# Mutating a nanobody against a YlxR domain protein

The target is a YlxR domain-containing protein, or possibly one domain of it. The binding site is mostly helical, with some strand and loop residues, and the binder is a nanobody. Nothing here is measured: all structures and outcomes are computed.

Target sequence: MSQPIRMCIVCRERSLQDSLQRLQIVNGELMLFSKVGRSFYICKACMTNNEKKVVKILNNKCKTNHKAMMEFGKIFKEIGSNG

Starting nanobody: QVQLQESGGGLVQPGGSLTLSCAASGYSSFILVSGWFRQAPGKENEGVAAIAARSRSTTYADSVKGRFTISRDNAKDTVYLRMNSLKPEDTAIYYCASLAIDIRPLERRLYWGQGTQVTVSS

The predicted pose of the binder on its target:
């Protein structure tokens, strides 16, 4: 066995780590795993066939939108700086 | 994938009011922040207002503070811009925009509507 077994957080089924999408939340922001910190996994079948539940779970994990609001605000400010 | 549809634009007299709506639909995405931008004839786009989807935190351009109110109905995935005390300077095409997370492929994307015309004139 060349890789660990992990659980999909959507369907709760276990699979080889390479068969799963590995993700993390940093400061309320969803991202691909970046080598450090806690991560979680979603299987490819759920990403394809269980999209509504995937979206609901990911949306709930992104509880704050501080960085997204700042990012949107940069676009807003760049456009509006001429007004 | 998100599609945005604006409505509620039209012709109004100075001092009048309008409410714009932006209905979001689509699959495999969730919205983080929504807002309104506008482009007057011969001018560059400018930001008008923004609202965070979960926290409902808002921001406004100085030129519209106290006159415009942004709000969101998360159950309907719809954002509203209530515009009061309209001035001729508010004449523009108003565009809805949303910053979202797509899940296939997993990425942040900024989505735009096609715009709705607001004309303030006597």
């Amino acid at each position: 066995m060349s890789q660990p077994i992990r659980m999909c957080i959507v369907c709760r089924e276990r699979s080889l780590q390479d068969s799963l999408q590995r993700l993390q939340i940093v400061n309320g922001e969803l991202m691909l795993f970046s080598k450090v910190g806690r991560s979680f996994y979603i299987c490819k079948a759920c990403m394809t066939n269980n999209e509504k539940k995937v979206v609901k779970i990911l949306n709930n994990k992104c509880k704050t939108n501080h960085k997204a609001m700042m990012e949107f605000g940069k676009i807003f400010k760049e456009i509006g700086s001429n007004g | 994938q998100v599609q945005l549809q604006e409505s509620g634009g039209g012709l109004v007299q100075p001092g009048g009011s309008l409410t714009l709506s932006c209905a979001a639909s689509g699959y495999s995405s969730f919205i983080l922040v929504s807002g309104w931008f506008r482009q007057a004839p011969g001018k560059e786009n400018e930001g008008v207002a923004a609202i965070a989807a979960r926290s409902r935190s808002t921001t406004y351009a100085d030129s519209v503070k106290g006159r415009f109110t942004i709000s969101r109905d998360n159950a309907k995935d719809t954002v509203y811009l209530r515009m009061n005390s309209l001035k001729p300077e508010d004449t523009a095409i108003y565009y809805c925009a949303s910053l979202a997370i797509d899940i296939r492929p997993l990425e942040r994307r900024l989505y735009w509507g096609q715009g709705t015309q607001v004309t303030v004139s006597s």

Numbering is sequential along each chain, and each step mutates the best design so far.

## Step 1: Y27N+S55G

The binder is changed by Y27N+S55G, and predicted binding improves. In CDR1, Tyr27 makes no lasting contact, whereas the smaller, polar Asn27 hydrogen-bonds to target Glu51. CDR2 position 55 has no stable contact either way, but nearby binder residues gain contacts with target Asn65, Met69 and Phe76. Either mutation could be responsible, and both are carried forward.

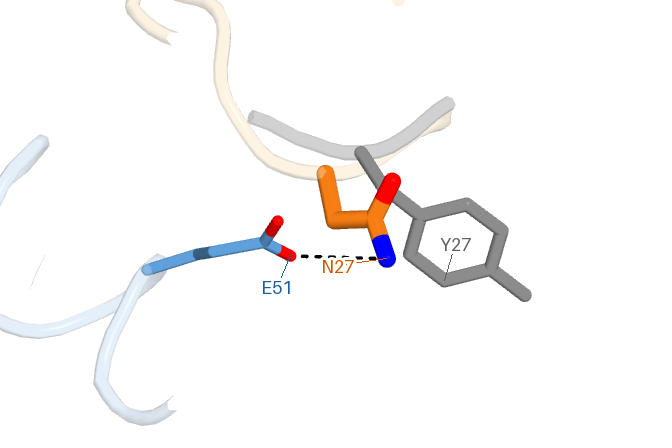
Y27N beside target Glu51, with the old side chain gray, the new one orange and target residues blue. In every panel, a dashed line is a polar contact in that particular model; the description keeps to bonds found in a majority of the models.

## Step 2: L32I+I51Y

L32I+I51Y leaves the modelled hold on the target much looser, with no reliable pose. Binder Leu32 in CDR1 normally rests against target Ala68, while Ile51 in CDR2 only grazes target Met69. Branching nearer the backbone at 32, or a bulky ring at 51, might distort these loops. Neither is kept.

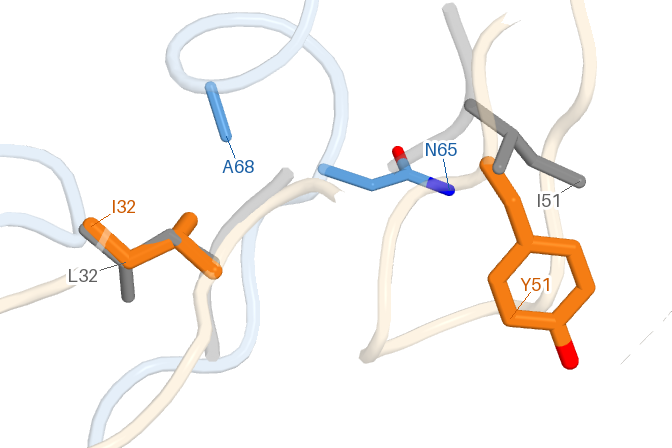
L32I+I51Y with target Asn65 and Ala68.

## Step 3: T58V+I103D

The T58V+I103D variant is expected to bind far more weakly, has no convincing placement, and is dropped. Binder Thr58 in CDR2 just brushes target Met69, but Ile103 in CDR3 nestles against target Met47, Glu51 and Val54. Aspartate there would put a negative charge beside nonpolar side chains and another acid, making it the likelier, though unproven, cause.

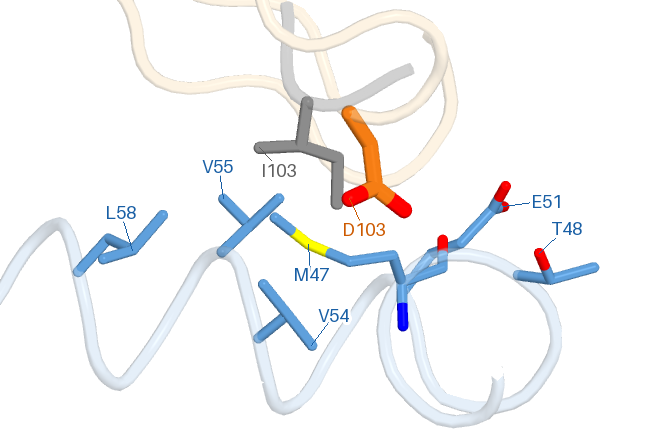
I103D laid onto the earlier design's pose, near target Met47, Glu51 and Val54.

## Step 4: S34W+R54S

S34W+R54S is predicted to be highly detrimental to binding, leaving the pose uncertain. Binder Arg54 in CDR2 hydrogen-bonds to target Asn59 and Asn65 and lies against Cys62, and serine lacks that reach. Tryptophan may also be too large to replace Ser34, which skims target Phe72 from CDR1. Both are discarded.

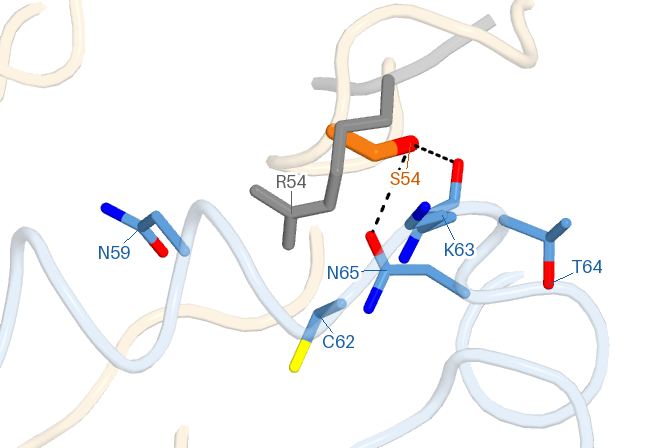
R54S with target Asn59, Cys62 and Asn65.

## Step 5: S57D

The S57D variant is a stronger predicted binder than the best design so far. Like the serine, Asp57 in CDR2 touches target Met69, but it adds a hydrogen bond to target His66. A carboxylate suits a histidine partner, which plausibly outweighs the loss of binder Ala53's backbone bond to target Asn65. S57D is carried forward.

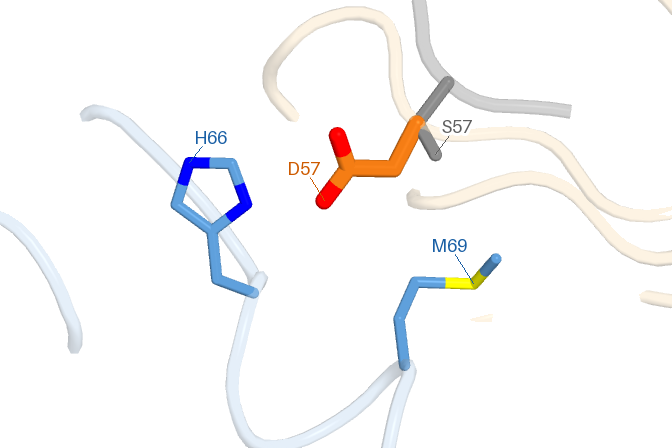
S57D with target His66 and Met69.

## Step 6: A97I

As a result of A97I, computed affinity holds about level. At the base of CDR3, isoleucine turns a marginal contact with target Phe72 into a full one, and framework Glu44 meets target Gly83. Other binder residues already surround Phe72, so more packing may add little. Ala97 stays.

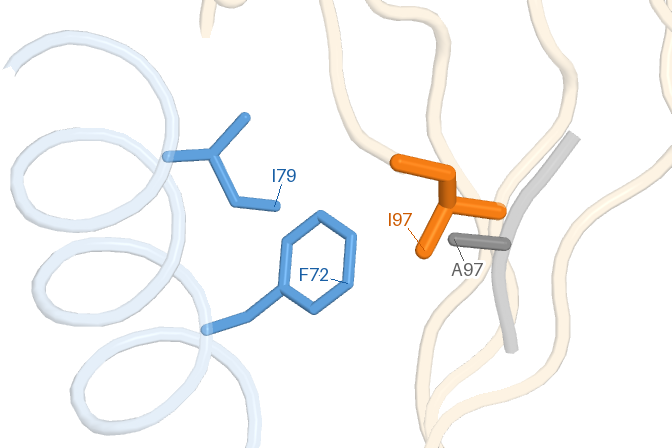
A97I with target Phe72 and Ile79.

## Step 7: F30M+I101L

Changing the binder by F30M+I101L enhances predicted binding. In CDR1, flexible Met30 keeps the phenylalanine's contacts with target Leu58, Asn59 and Cys62 but lets go of Leu30. In CDR3, position 101 shifts from target Leu30 to target Leu32.

Binder Asn27 also reaches target Lys52, and Arg54 trades hydrogen bonds to target Asn59 and Asn65 for bonds to the backbone of Asn59 and Cys62. The reshaped nonpolar side chains may let the loops settle better, though their contributions cannot be separated. Both are carried forward.

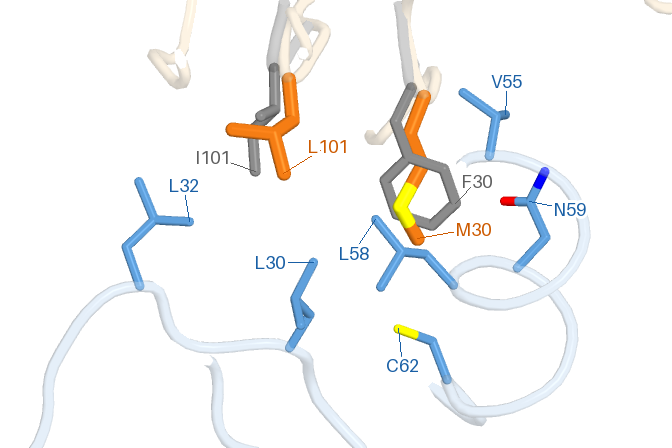
F30M+I101L with target Leu30, Leu32, Leu58, Asn59 and Cys62.

## Step 8: S29A+S34T

S29A+S34T leaves the modelled grip roughly as it was. These CDR1 positions only graze target Val55 and Phe72, respectively, before and after. Binder Gly55 gains a backbone hydrogen bond with target Lys63 while Arg54 loses its bond to Cys62, perhaps an even trade. Neither mutation is kept.

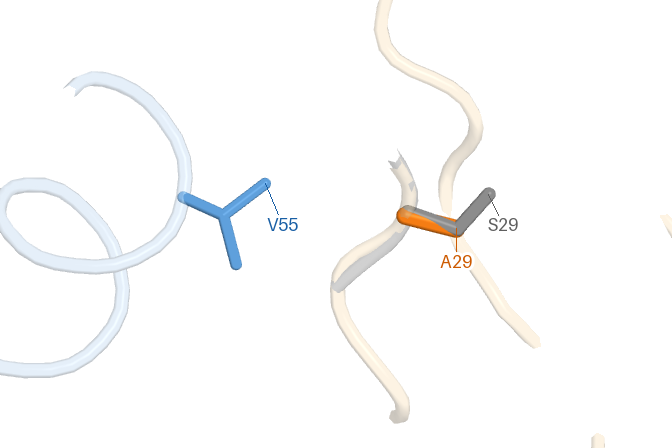
S29A with target Val55.

## Step 9: S34T

The S34T variant is expected to bind about as well as the best design so far. Threonine's extra methyl still hardly reaches target Phe72. The hydrogen-bond trade from step 8 recurs, and binder Ala53 regains its bond to target Asn65, with no apparent benefit. Ser34 stays.

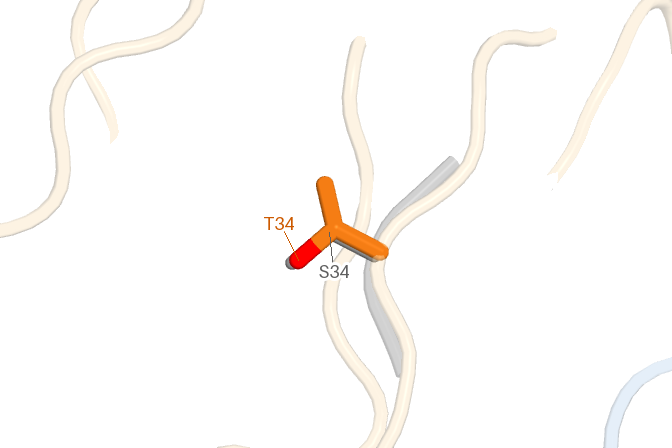
S34T, with no target residue close enough to draw.

## Step 10: P105T

P105T is predicted to be detrimental to binding. Neither side chain at this CDR3 position holds a contact with the target, yet binder Leu101 loses target Leu32. New backbone bonds from CDR2 to target Lys63 and Asn65 evidently do not compensate. Proline's rigid ring may keep CDR3 in shape, and it stays.

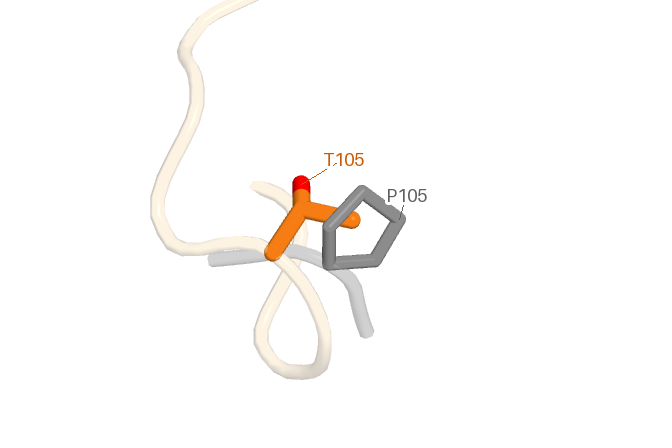
P105T, with no target residue within drawing range.

## Step 11: S29A+A100S

The S29A+A100S variant is essentially no different in computed binding and is set aside. Binder position 29 still just brushes target Val55, and position 100 in CDR3 has no lasting partner. Binder Met30 gains target Leu30 and Ala53 bonds to Asn65, while Arg54 loses its bond to Cys62.

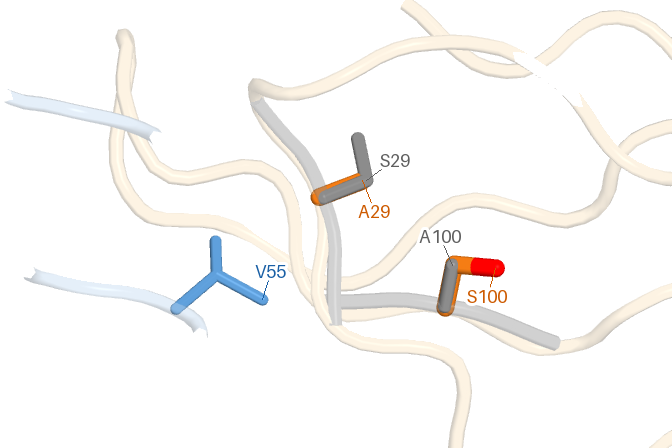
S29A+A100S with target Val55.

## Step 12: V33E+R108Y

With V33E+R108Y, predicted affinity falls sharply and no dependable pose remains. Binder Val33 in CDR1 sits against target Ala68, Met69 and Phe72, a greasy patch ill suited to glutamate. Tyrosine cannot form the salt bridge that CDR3 Arg108 makes with target Glu71. Either could explain the drop, and neither is kept.

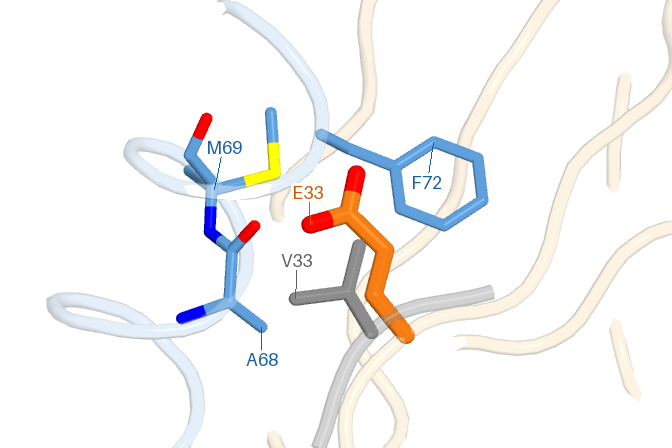
V33E with target Ala68, Met69 and Phe72.

## Step 13: A53I

The binder is changed by A53I, with little net effect on modelled binding. This CDR2 position only skims target Asn65 with either side chain, so the added bulk seems to find nothing to fill. Binder Thr59 picks up target Phe76, but Ala53 stays.

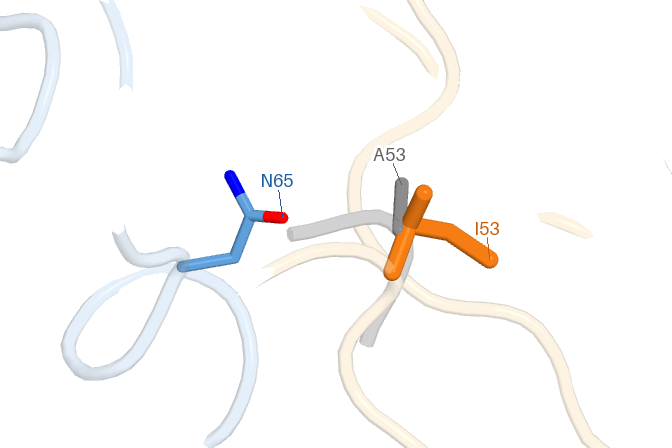
A53I with target Asn65.

## Step 14: S28A+V33D

S28A+V33D leaves the predicted hold far looser, without a trustworthy pose, and is dropped. Alanine removes the hydroxyl from binder Ser28, which lies against target Glu51. Aspartate again brings charge to the patch of target Ala68, Met69 and Phe72. The parallel with step 12 points toward position 33, although neither acid is tested alone.

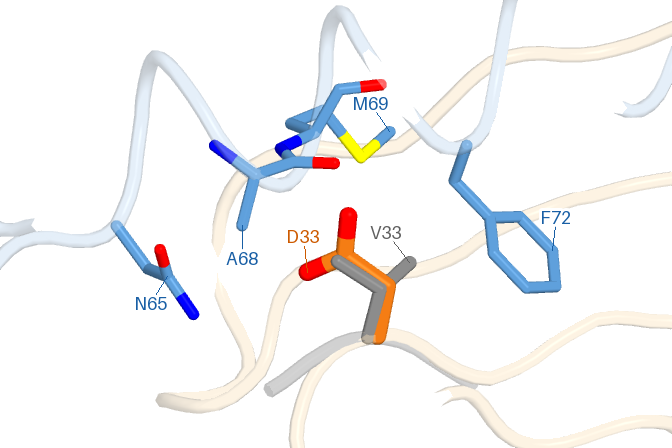
V33D with target Ala68, Met69 and Phe72.

## Step 15: A100S

The A100S variant is expected to bind much like the best design so far. Neither side chain settles against the target, and no other contacts change, so the hydroxyl apparently has nothing to offer. Ala100 stays.

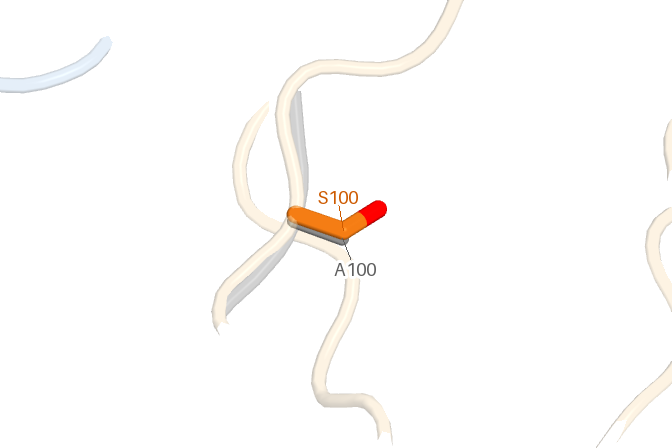
A100S, with no target residue near enough to show.

## Step 16: L32S+D57N

L32S+D57N is predicted to be very detrimental to binding. Binder Ser32 only grazes target Asn65 and Ala68, giving up leucine's nonpolar contact. Uncharged Asn57 keeps target Met69 but loses the bond to His66. Binder Arg54 also trades its two bonds to the backbone of target Asn59 and Cys62 for one to the Asn59 side chain. Both mutations may contribute, and both are discarded.

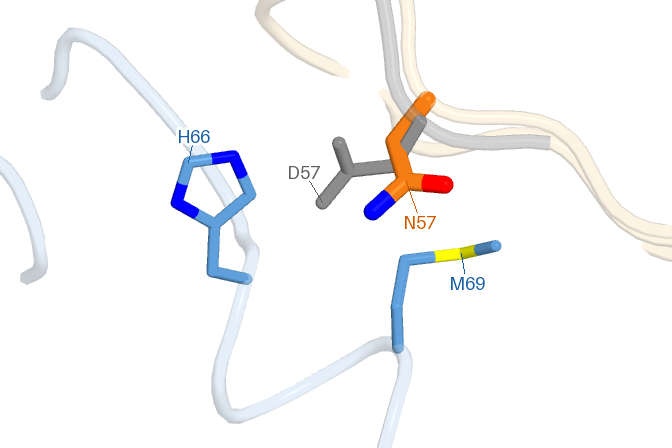
D57N with target His66 and Met69.

## Step 17: S29W+L32I

As a result of S29W+L32I, computed affinity drops steeply and the pose becomes unreliable. Tryptophan may crowd the spot where binder Ser29 brushes target Val55. Isoleucine, as in step 2, may fit poorly where binder Leu32 meets target Ala68. Every variant lacking that leucine fares badly, though each carries a second mutation. Neither change is kept.

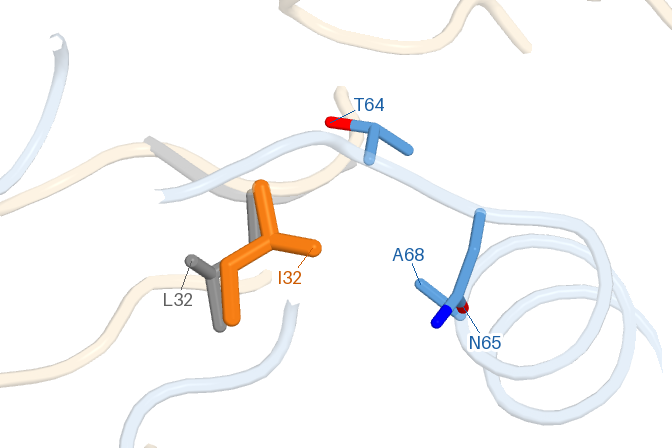
L32I with target Thr64, Asn65 and Ala68.

## The best design overall

The best design comes from step 7 and carries Y27N+F30M+S55G+S57D+I101L. It is predicted to bind far better than the start, with moderate confidence in the modelled interface.

Final nanobody: QVQLQESGGGLVQPGGSLTLSCAASGNSSMILVSGWFRQAPGKENEGVAAIAARGRDTTYADSVKGRFTISRDNAKDTVYLRMNSLKPEDTAIYYCASLALDIRPLERRLYWGQGTQVTVSS

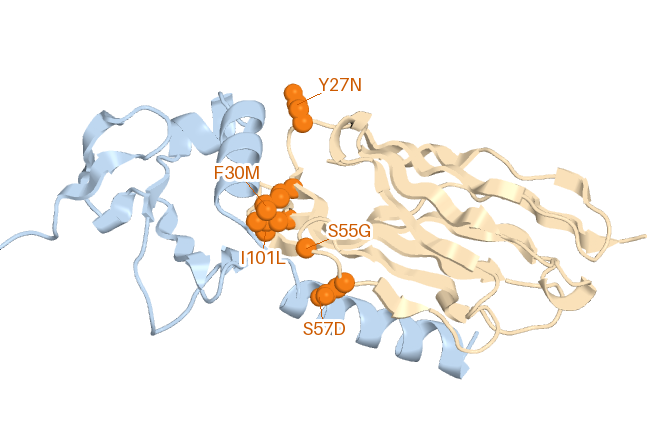
The final complex, with the target pale blue, the binder pale orange and side chains that differ from the start as orange spheres.

## What this target wants

The predictions favor nonpolar cover for the target's helices. Binder Leu32, Val33, Phe37, Ala50, Leu99 and Leu110 line the face running from target Ala68 to Ile79, centered on Phe72. Binder Met30, Leu101, Ile103 and Leu106 cover a second patch including target Leu32, Met47, Val54 and Leu58.

Around these, they favor matched polar partners: binder Asp57 for target His66, long Arg54 for the Asn59 to Asn65 stretch, and Arg104 and Arg108 for Glu51 and Glu71. Asn27 and Gly55 are favored as a pair, and Pro105 appears to help indirectly.

The modelled results argue against replacing Pro105 and, from paired mutations only, against acids at binder positions 33 and 103, tryptophan at 29 or 34, and replacing Leu32 or Arg54. Modest changes at 29, 34, 53, 97 and 100 are predicted to be tolerated but to gain little.